# DUF721 domain-containing protein: VH/VL mutant notes

The most distinctive residue of this site is a phenylalanine on a target helix, a greasy aromatic spot among lysines, arginines and acidic side chains. The target is a DUF721 domain-containing protein from Candidatus Moranbacteria, and the binder is an antibody Fv. Nothing here was tested at the bench: structures and binding effects alike are a model's predictions.

Target: MKSLRDLLNKKNVGKAAEADAKTIESVFFDVLGKELKNVERSDVREVKVKDKKILVRTIHPAVASEIWRKREKIKNKINEELGKETVEVIKAK
Starting design: VH: EVQLQQSGAELVKPGASVKLSCTSSGFTFTLSYSQWVKQRPEEGLEWIGRINPRSGRTKYDPKFQGKATITVDTSSNTAYLQLNSLTSEDTALYYCTRLALSGGIQAQYWGQGTLVTVSA VL: DIQMTQSPASLSASVGETVTITCRASGNIFNSLSWFQQKQGKSPQLLVYSASNLADGVPSRFSGSGSGTQYSLKINSLQPEDFGTYYCQHNSIDESTFGGGTKLEIK

Structure prediction before any mutation:
């Protein structure tokens, strides 16, 4: 069990941070490219991360449908890397 | 300013092991992975592997499975590369880098390199 | 695993010329590609990240482009300080892969 002093000492040097929205977005795109080989970065207009949800706006319903089909696999991969309960829902439109 | 300071050069005999270190400073709230890269003289860059310091999970290039072990001490912001069963093939410059997960995935920060020389 | 094929392996050019170096990925890397310059005896330096974004302090004569599996680094109006070795790199949370490098030499 780490002491309070150990926990406080980590916050300024080498501290592991909780994943922020921008980090989740970056990992989402990395996973997306691995899972959906035919989807280009320009096919995704916007990614919003809020309250453990990823909301994806795409250029076409077919792209959104592809992301929706893979949503659980994408979610699981993100949570494997960034920690359980980082993402609960992925929605695409 | 982010700086990665690597340990000094090593001269070692075949069959030995060596443990290299890389200490980061100026890094406060960026989620990142520590990575190691090999470069033999007059050769290209080879990715060895990385560690997620938050989870301790490692990934290795298959060529380095069993050869390399990457660890981290988060209290000192120091990553380590251990190389086992050294041969002349392991004579190389070894870089540490940090893979930043903020605003994109890129290896923005590189150490100065540590030369390992394996000589009978 | 993603493999990166970089070409050419070496290139001779004169100051003032424009050169282009290419990397091809074995699968879609979603623009997660960086370009590095390495001068002899030095650590690699980041030139371009996310395929087309110039790193801070890099001269505008450098530019990156590409998408999907094909990416390029272009150096306009080559300067004496541009000679060295160039690498592309795909970085992901699972793996990182370097291209084989391009040695850019003065003609």
């Amino acid at each position: 069990m780490k002491s309070l002093r150990d926990l406080l000492n980590k916050k300024n040097v080498g501290k592991a941070a909780e994943a922020d929205a921008k980090t989740i977005e970056s990992v989402f795109f990395d996973v997306l490219g691995k899972e959906l080989k035919n989807v280009e970065r320009s096919d995704v207009r916007e990614v919003k991360v809020k309250d453990k949800k990823i909301l994806v706006r795409t250029i076409h319903p077919a792209v959104a449908s592809e992301i929706w089909r893979k949503r659980e696999k994408i979610k699981n991969k993100i949570n494997e890397e960034l920690g359980k309960e980082t993402v609960e829902v992925i929605k695409a439109k | 300013e982010v700086q990665l300071q690597q340990s000094g050069a090593e001269l070692v005999k075949p069959g030995a092991s060596v443990k290299l270190s890389c200490t980061s400073s100026g890094f406060t709230f960026t989620l990142s992975y520590s990575q190691w890269v090999k470069q033999r003289p007059e050769e290209g860059l080879e990715w060895i592997g990385r560690i997620n310091p938050r989870s301790g999970r490692t990934k290795y290039d298959p060529k380095f499975q069993g050869k390399a072990t990457i660890t981290v001490d988060t209290s000192s912001n120091t990553a380590y590369l251990q190389l086992n069963s050294l041969t002349s093939e392991d004579t190389a410059l070894y870089y540490c880098t940090r893979l930043a997960l903020s605003g994109g995935i890129q290896a923005q920060y590189w150490g100065q390199g540590t030369l390992v020389t394996v000589s009978a | 695993d993603i493999q990166m094929t970089q070409s050419p392996a070496s290139l001779s050019a004169s100051v003032g010329e424009t050169v282009t170096i290419t990397c091809r990925a074995s699968g879609n890397i979603f623009n997660s590609l960086s370009w590095f310059q390495q001068k002899q005896g030095k650590s690699p330096q980041l030139l371009v990240y996310s395929a087309s974004n110039l790193a801070d302090g890099v001269p505008s004569r450098f530019s990156g482009s590409g998408s999907g599996t094909q990416y390029s680094l272009k150096i306009n109006s080559l300067q004496p300080e541009d000679f060295g070795t160039y690498y592309c790199q795909h970085n992901s949370i699972d793996e990182s892969t370097f291209g084989g490098g391009t040695k850019l030499e003065i003609k």

Numbering runs sequentially along each chain. The phenylalanine is target Phe29, and in the starting design VL Phe30 lies against it. Nearby, VL Ile93 packs on target Val27, while VL Asp94 pairs with target Lys77 but sits close to target Glu81, a like charge. On the other side, VH Tyr33, Arg50 and Arg57 all engage Glu81. Each mutant below is compared with the incumbent, the best design so far, which at first is the starting design.

1. Once VH R50K/R54K and VL H90F are introduced, the binder is predicted to become weaker, so the incumbent stays. In the incumbent, VH Arg50 forms a salt bridge with target Glu81, VH Arg54 packs on target Ala16, and VL His90 only grazes target Lys34. The model gives no trustworthy pose for the mutant, so its new contacts are unknown. Lysine keeps arginine's positive charge, so lost charge cannot be the explanation, and the three swaps cannot be separated.

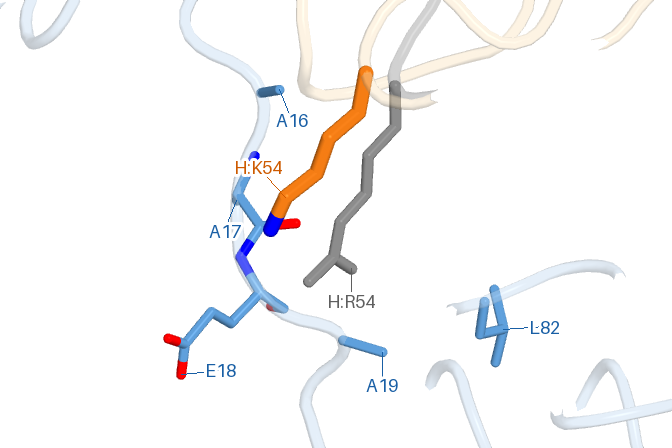
VH R54K with the old side chain in gray, the new one in orange and target residues Ala16, Ala17, Glu18, Ala19 and Leu82 in blue, the variant being laid onto the earlier design's pose. Each close-up shows one of several predicted models, with close polar atoms joined by dashes; a bond that most other predictions lack is treated as absent in the text.

2. With the incumbent as the baseline, VH S102G/A107I and VL S92D/D94F are predicted to keep affinity for the target about level, and the incumbent stays. VL Phe94 gives up the salt bridge with target Lys77 and packs instead on Asp30, Val31 and Lys34. VL Asp92 pairs with Lys34 but crowds Asp30, another acid. VH Ile107 gains packing on Leu4, while VH Leu101 loses its backbone hydrogen bond to Thr23 as the pose shifts. Gains and losses may simply offset each other.

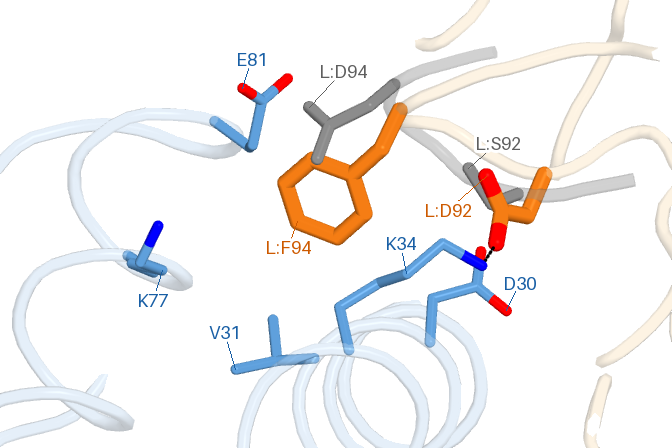
VL S92D and D94F beside target residues Asp30, Val31, Lys34, Lys77 and Glu81.

3. In silico, VH T28R/Y33S/N52W with VL D94N should lower affinity for the target, and the incumbent stays. VH Tyr33 hydrogen-bonds to target Glu81 before the swap, and VL Asp94 pairs with Lys77; VH Thr28 and Asn52 make only marginal contact. No reliable pose comes back for the mutant. One possible reason is that serine, far smaller than tyrosine, cannot replace VH Tyr33 at Glu81, but the swaps were made together.

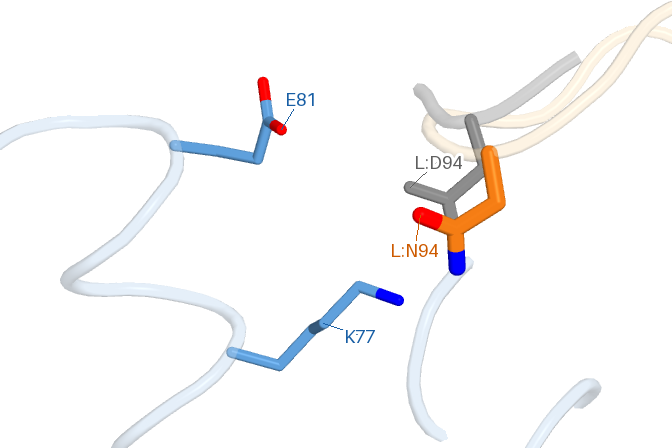
VL D94N near target residues Lys77 and Glu81, with the variant laid onto the earlier design's pose.

4. Our model suggests that VH T28D with VL F30W/S92T/D94F enhances recognition of the target by a large margin, and this mutant becomes the incumbent. VL Trp30 keeps the packing of the old phenylalanine on target Phe29, Leu32, Gly33, Val39, Glu40 and Arg41, and its backbone adds a hydrogen bond to Arg41. VL Thr92 trades a hydrogen bond to Lys34 for packing on Asp30. VL Phe94 again swaps the Lys77 salt bridge for packing on Asp30, Val31 and Lys34. VH Asp28 has no steady contact. The larger aromatic surface on VL probably helps, though no single swap can claim the gain.

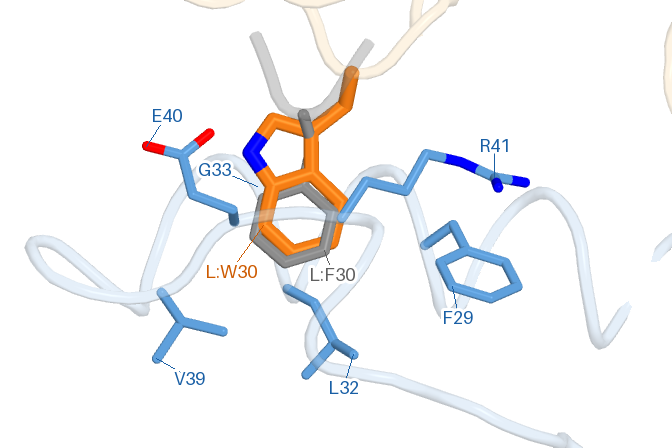
VL F30W against target residues Phe29, Leu32, Gly33, Val39, Glu40 and Arg41.

5. Once VH D28Y/Y109D and VL D56S are introduced, the binder is predicted to become neither clearly tighter nor clearly weaker, and the incumbent stays. VH Tyr28 gains packing on target Ala16, where Asp28 had no steady contact. The other two positions touch nothing on the target before or after. Contact with one small alanine is probably worth little.

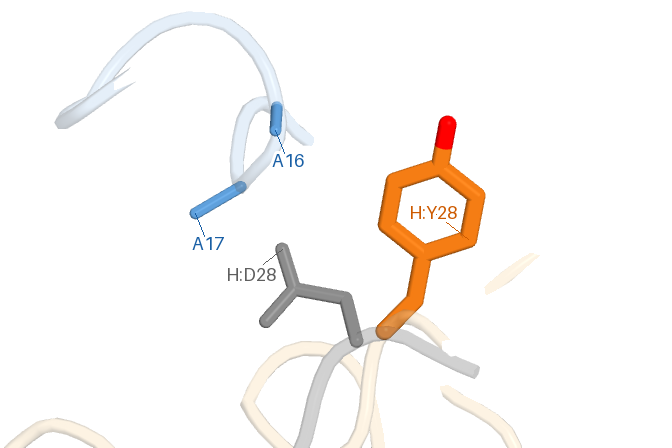
VH D28Y near target residues Ala16 and Ala17.

6. With the incumbent as the baseline, VH F27I/A107G and VL Y49L are predicted to keep affinity for the target about level, and the incumbent stays. None of the three positions contacts the target steadily in either design. The pose still shifts: VH Ser102 and Gly104 lose backbone hydrogen bonds to target Thr23 and Ser26, while VH Thr30 gains packing on Ala16. VL Asn28 moves its hydrogen bond from Glu40 to the backbone of Val39. The contacts do not show why these losses cost so little.

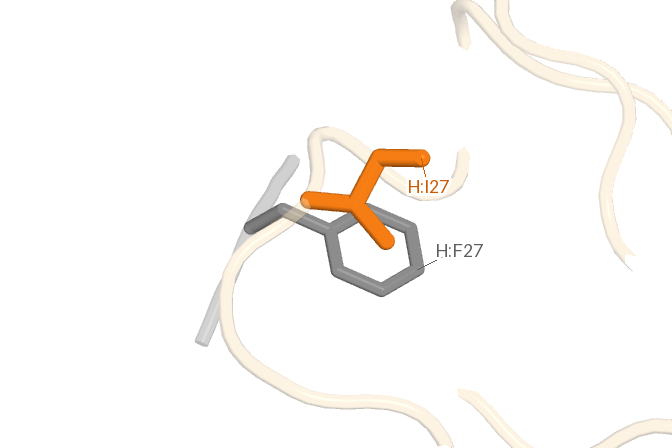
VH F27I, with the old binder laid onto the new pose and no target residue close enough to draw.

7. In silico, VL I93E alone should lower affinity for the target drastically, and the incumbent stays. VL Ile93 packs on target Val27, Asp30 and Glu81, and its backbone hydrogen-bonds to Asp30. The mutant has no dependable pose. The likely reason is charge: glutamate puts a negative group beside two target acids, where a greasy side chain had been.

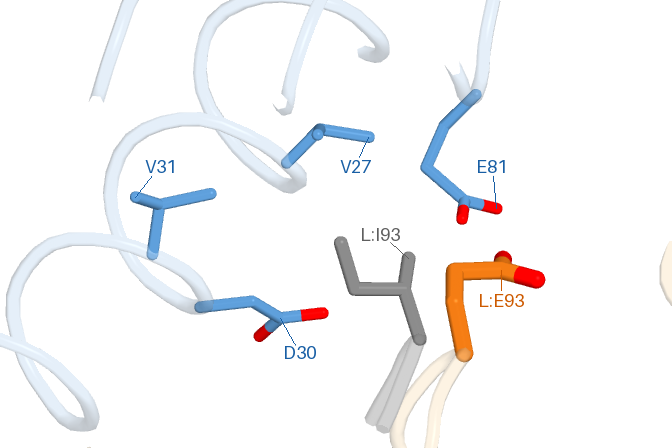
VL I93E near target residues Val27, Asp30, Val31 and Glu81, with the variant laid onto the earlier design's pose.

8. Our model suggests that VH F27N/R54M with VL T92K strongly hinders recognition of the target, and the incumbent stays. VH Met54 loses arginine's hydrogen bond to the backbone of target Leu82 and packs on Ala17 instead. VL Lys92 still packs on Asp30, as threonine did, and VH Asn27 makes only slight contact with Leu8. The shifted pose also loses VH Ser102's backbone hydrogen bond to Thr23 and VL Asn31's packing on Arg41. The contacts do not reveal which swap does the damage.

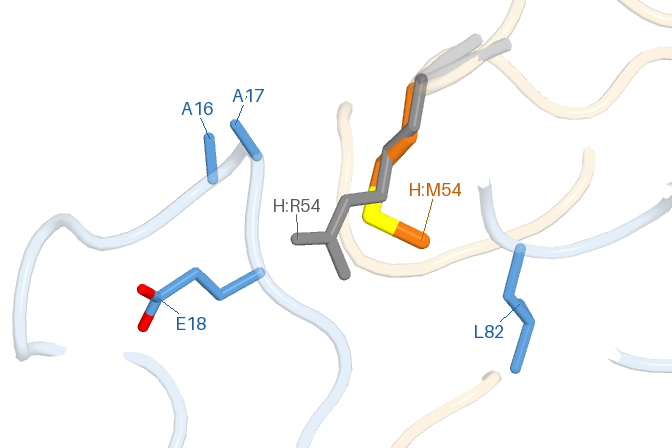
VH R54M near target residues Ala16, Ala17, Glu18 and Leu82, with the old binder laid onto the new pose.

9. Once VL F94D is introduced on its own, the binder is predicted to become far weaker, and the incumbent stays. VL Asp94 regains the salt bridge with target Lys77, but loses the packing on Asp30 and Val31 and again sits close to Glu81. New salt bridges from VH Arg50 to Glu81 and VL Glu95 to Lys34 do not rescue it. Here the aromatic packing seems to be worth more than the added charge pairs.

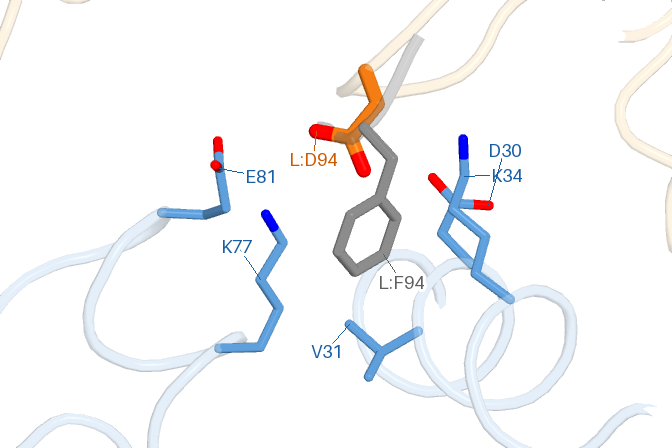
VL F94D among target residues Asp30, Val31, Lys34, Lys77 and Glu81.

10. With the incumbent as the baseline, VH R57N and VL N28H/N31Q are predicted to lower affinity for the target, and the incumbent stays. VH Arg57 holds a salt bridge with target Glu81; Asn57 has no steady contact. VL His28 keeps the hydrogen bond to Glu40, and VL Gln31 keeps the packing on Arg41. VH Arg50 picks up a salt bridge with Glu81, while VH Gly104 loses its backbone hydrogen bond to Ser26. Asparagine's lack of charge may explain part of the drop, but the swaps are not isolated.

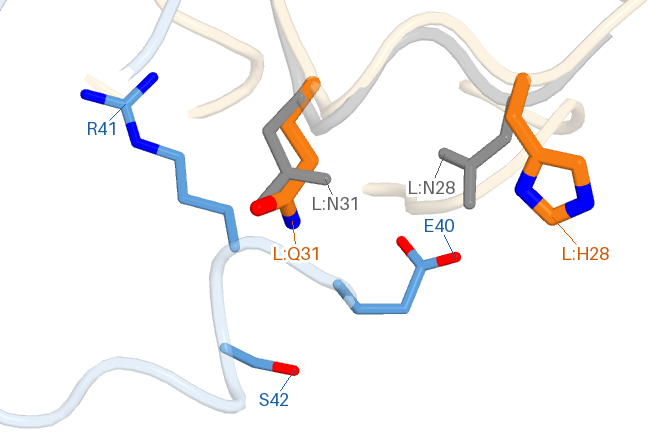
VL N28H and N31Q near target residues Glu40, Arg41 and Ser42, with the old binder laid onto the new pose.

11. In silico, VH P53T/A100L with VL S32R should raise affinity for the target, and this mutant becomes the incumbent. VL Ser32 only brushes target Asp30; Arg32 packs on it and forms a salt bridge. The two VH positions have no steady contact before or after, though VH Arg54 gains a hydrogen bond to the backbone of Ala17 as the pose shifts. Opposite charges meeting at Asp30 are a plausible source of the gain, without proof that VL S32R acts alone.

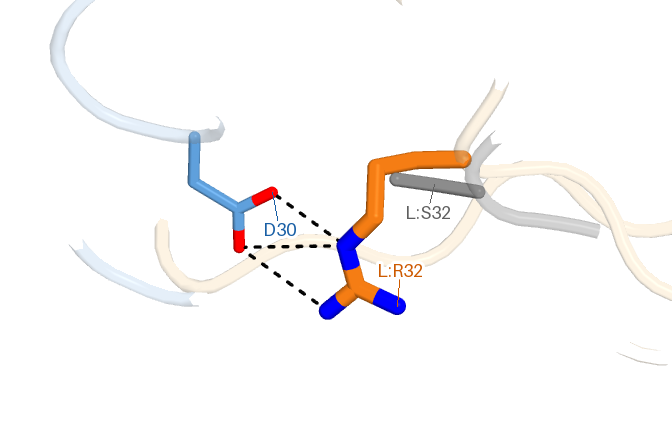
VL S32R beside target residue Asp30.

12. Our model suggests that VH Q108E, a single swap, enhances recognition of the target, and this mutant becomes the incumbent. Neither glutamine nor glutamate at this position has a steady contact with the target. The contacts therefore do not explain the gain.

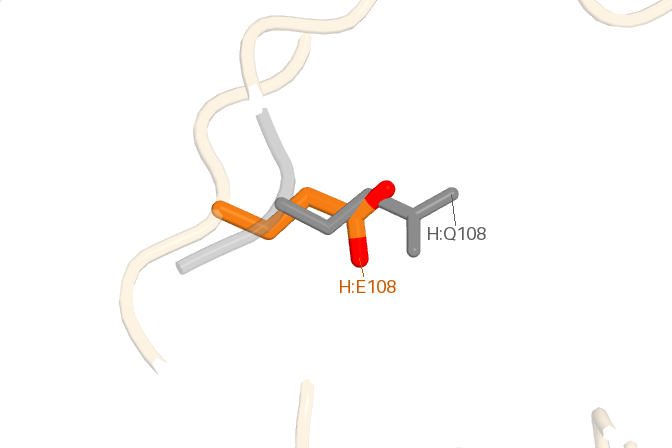
VH Q108E, with no target residue close enough to draw.

13. Once VH G26K/F27Y/S102D and VL R32Y are introduced, the binder is predicted to become much weaker, and the incumbent stays. VL Tyr32 replaces the salt bridge to target Asp30 with a hydrogen bond and packing. VH Asp102 loses serine's hydrogen bond to Asp20 and the backbone one to Thr23. VH Tyr27 gains packing on Val13, but VH Leu101 leaves Leu82. Losing the opposite charge at Asp30 may contribute, though four swaps are mixed here.

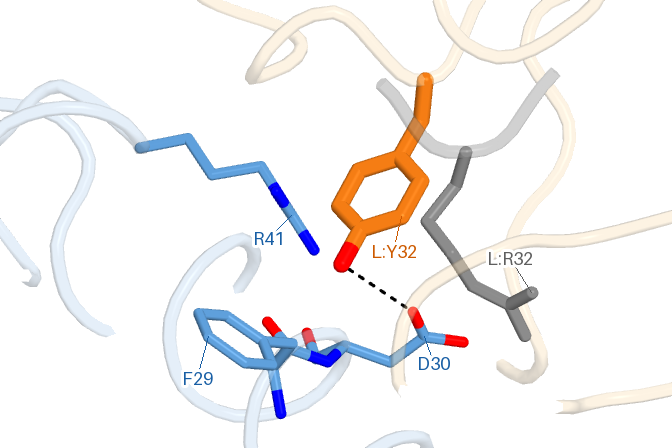
VL R32Y near target residues Phe29, Asp30 and Arg41.

14. With the incumbent as the baseline, VH R54H alone is predicted to keep affinity for the target about level, and the incumbent stays. Arg54 hydrogen-bonds to the backbone of target Ala17 and Leu82; His54 loses both and packs on Ala16. VH Thr30 also loses its hydrogen bond to the backbone of Lys15. The packing on Ala16 may compensate, but the contacts alone do not settle it.

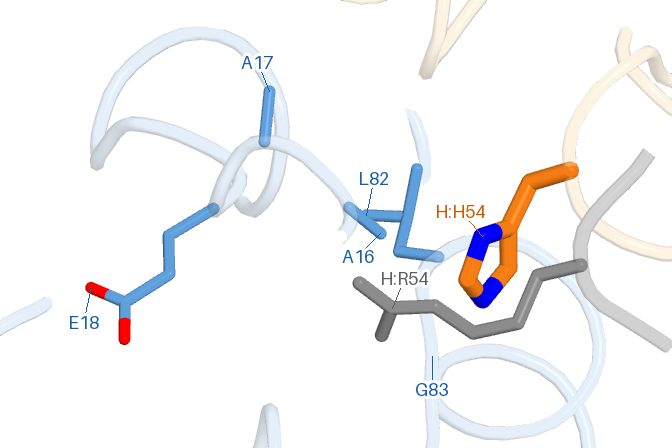
VH R54H near target residues Ala16, Ala17, Glu18, Leu82 and Gly83.

15. In silico, VH T30N/Y33H with VL F94K should lower affinity for the target severely, and the incumbent stays. VL Phe94 packs on target Asp30, Val31, Lys34 and Lys77; Lys94 loses that and faces the like charge of Lys77. VH His33 barely meets Glu81, where tyrosine packs and hydrogen-bonds, and VH Asn30 loses its hold on Gly14 and Lys15. The missing aromatic ring at VL 94 is a likely contributor, but not an isolated one.

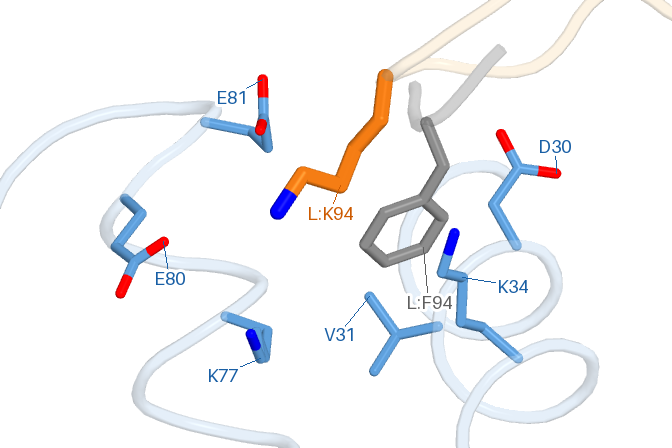
VL F94K among target residues Asp30, Val31, Lys34, Lys77, Glu80 and Glu81.

16. Our model suggests that VH G26T/I105Y with VL I93A/T92N strongly hinders recognition of the target, and the incumbent stays. VL Ala93 still packs on target Val27 and keeps the backbone hydrogen bond to Asp30, but no longer packs on Glu81. VH Tyr105 gives up Thr23 and gains packing and a hydrogen bond at Asp30. VL Asn92 packs on Asp30 as before. Alanine's smaller greasy surface may hurt, but the swaps cannot be told apart.

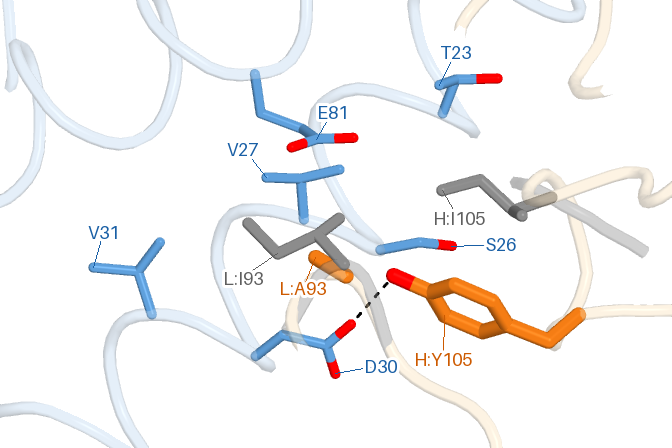
VH I105Y and VL I93A near target residues Thr23, Ser26, Val27, Asp30, Val31 and Glu81.

The best design overall is the VH Q108E mutant of paragraph 12. It carries VH T28D/P53T/A100L/Q108E and VL F30W/S32R/S92T/D94F, and is predicted to bind far more tightly than the starting design.

Final design: VH: EVQLQQSGAELVKPGASVKLSCTSSGFDFTLSYSQWVKQRPEEGLEWIGRINTRSGRTKYDPKFQGKATITVDTSSNTAYLQLNSLTSEDTALYYCTRLLLSGGIQAEYWGQGTLVTVSA VL: DIQMTQSPASLSASVGETVTITCRASGNIWNRLSWFQQKQGKSPQLLVYSASNLADGVPSRFSGSGSGTQYSLKINSLQPEDFGTYYCQHNTIFESTFGGGTKLEIK

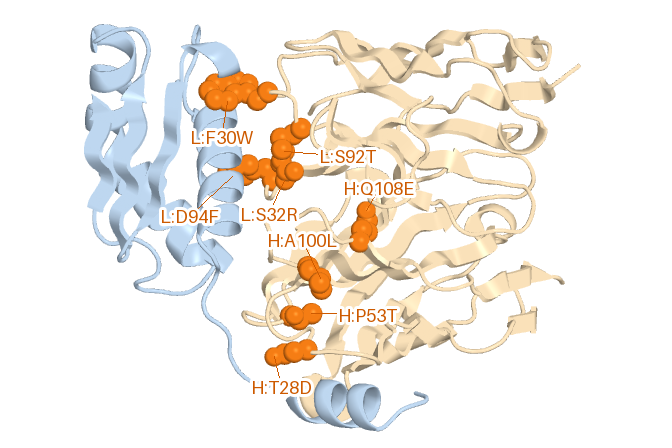
The whole final complex, with the target in pale blue, the binder in pale orange and the side chains that differ from the start as orange spheres.

What this target wants, as far as the predictions go, is a greasy, aromatic VL surface with well-placed charges around it. The clearest evidence is at VL 93 and 94, where single swaps to an acid are predicted to be very costly. Position 93 favors isoleucine against target Val27, and position 94 favors phenylalanine across Asp30, Val31 and Lys34. Phenylalanine at 94 is no guarantee, since it brought no gain in the company of paragraph 2. Tryptophan at VL 30 suits the patch around Phe29, and arginine at VL 32 suits Asp30, but both arrived with other swaps.

On VH, the predictions favor keeping Tyr33 and Arg57 near the acidic pair Glu80 and Glu81, again without isolated proof. Position 54 accepts histidine in place of arginine, so its hydrogen bonds look dispensable; methionine and lysine there were tried only in mixed mutants that fared worse. Glutamate at VH 108 is favored for reasons the contacts do not show. The main things to avoid are an acid at VL 93 or 94, close to Glu81, and probably a lysine at VL 94, beside Lys77.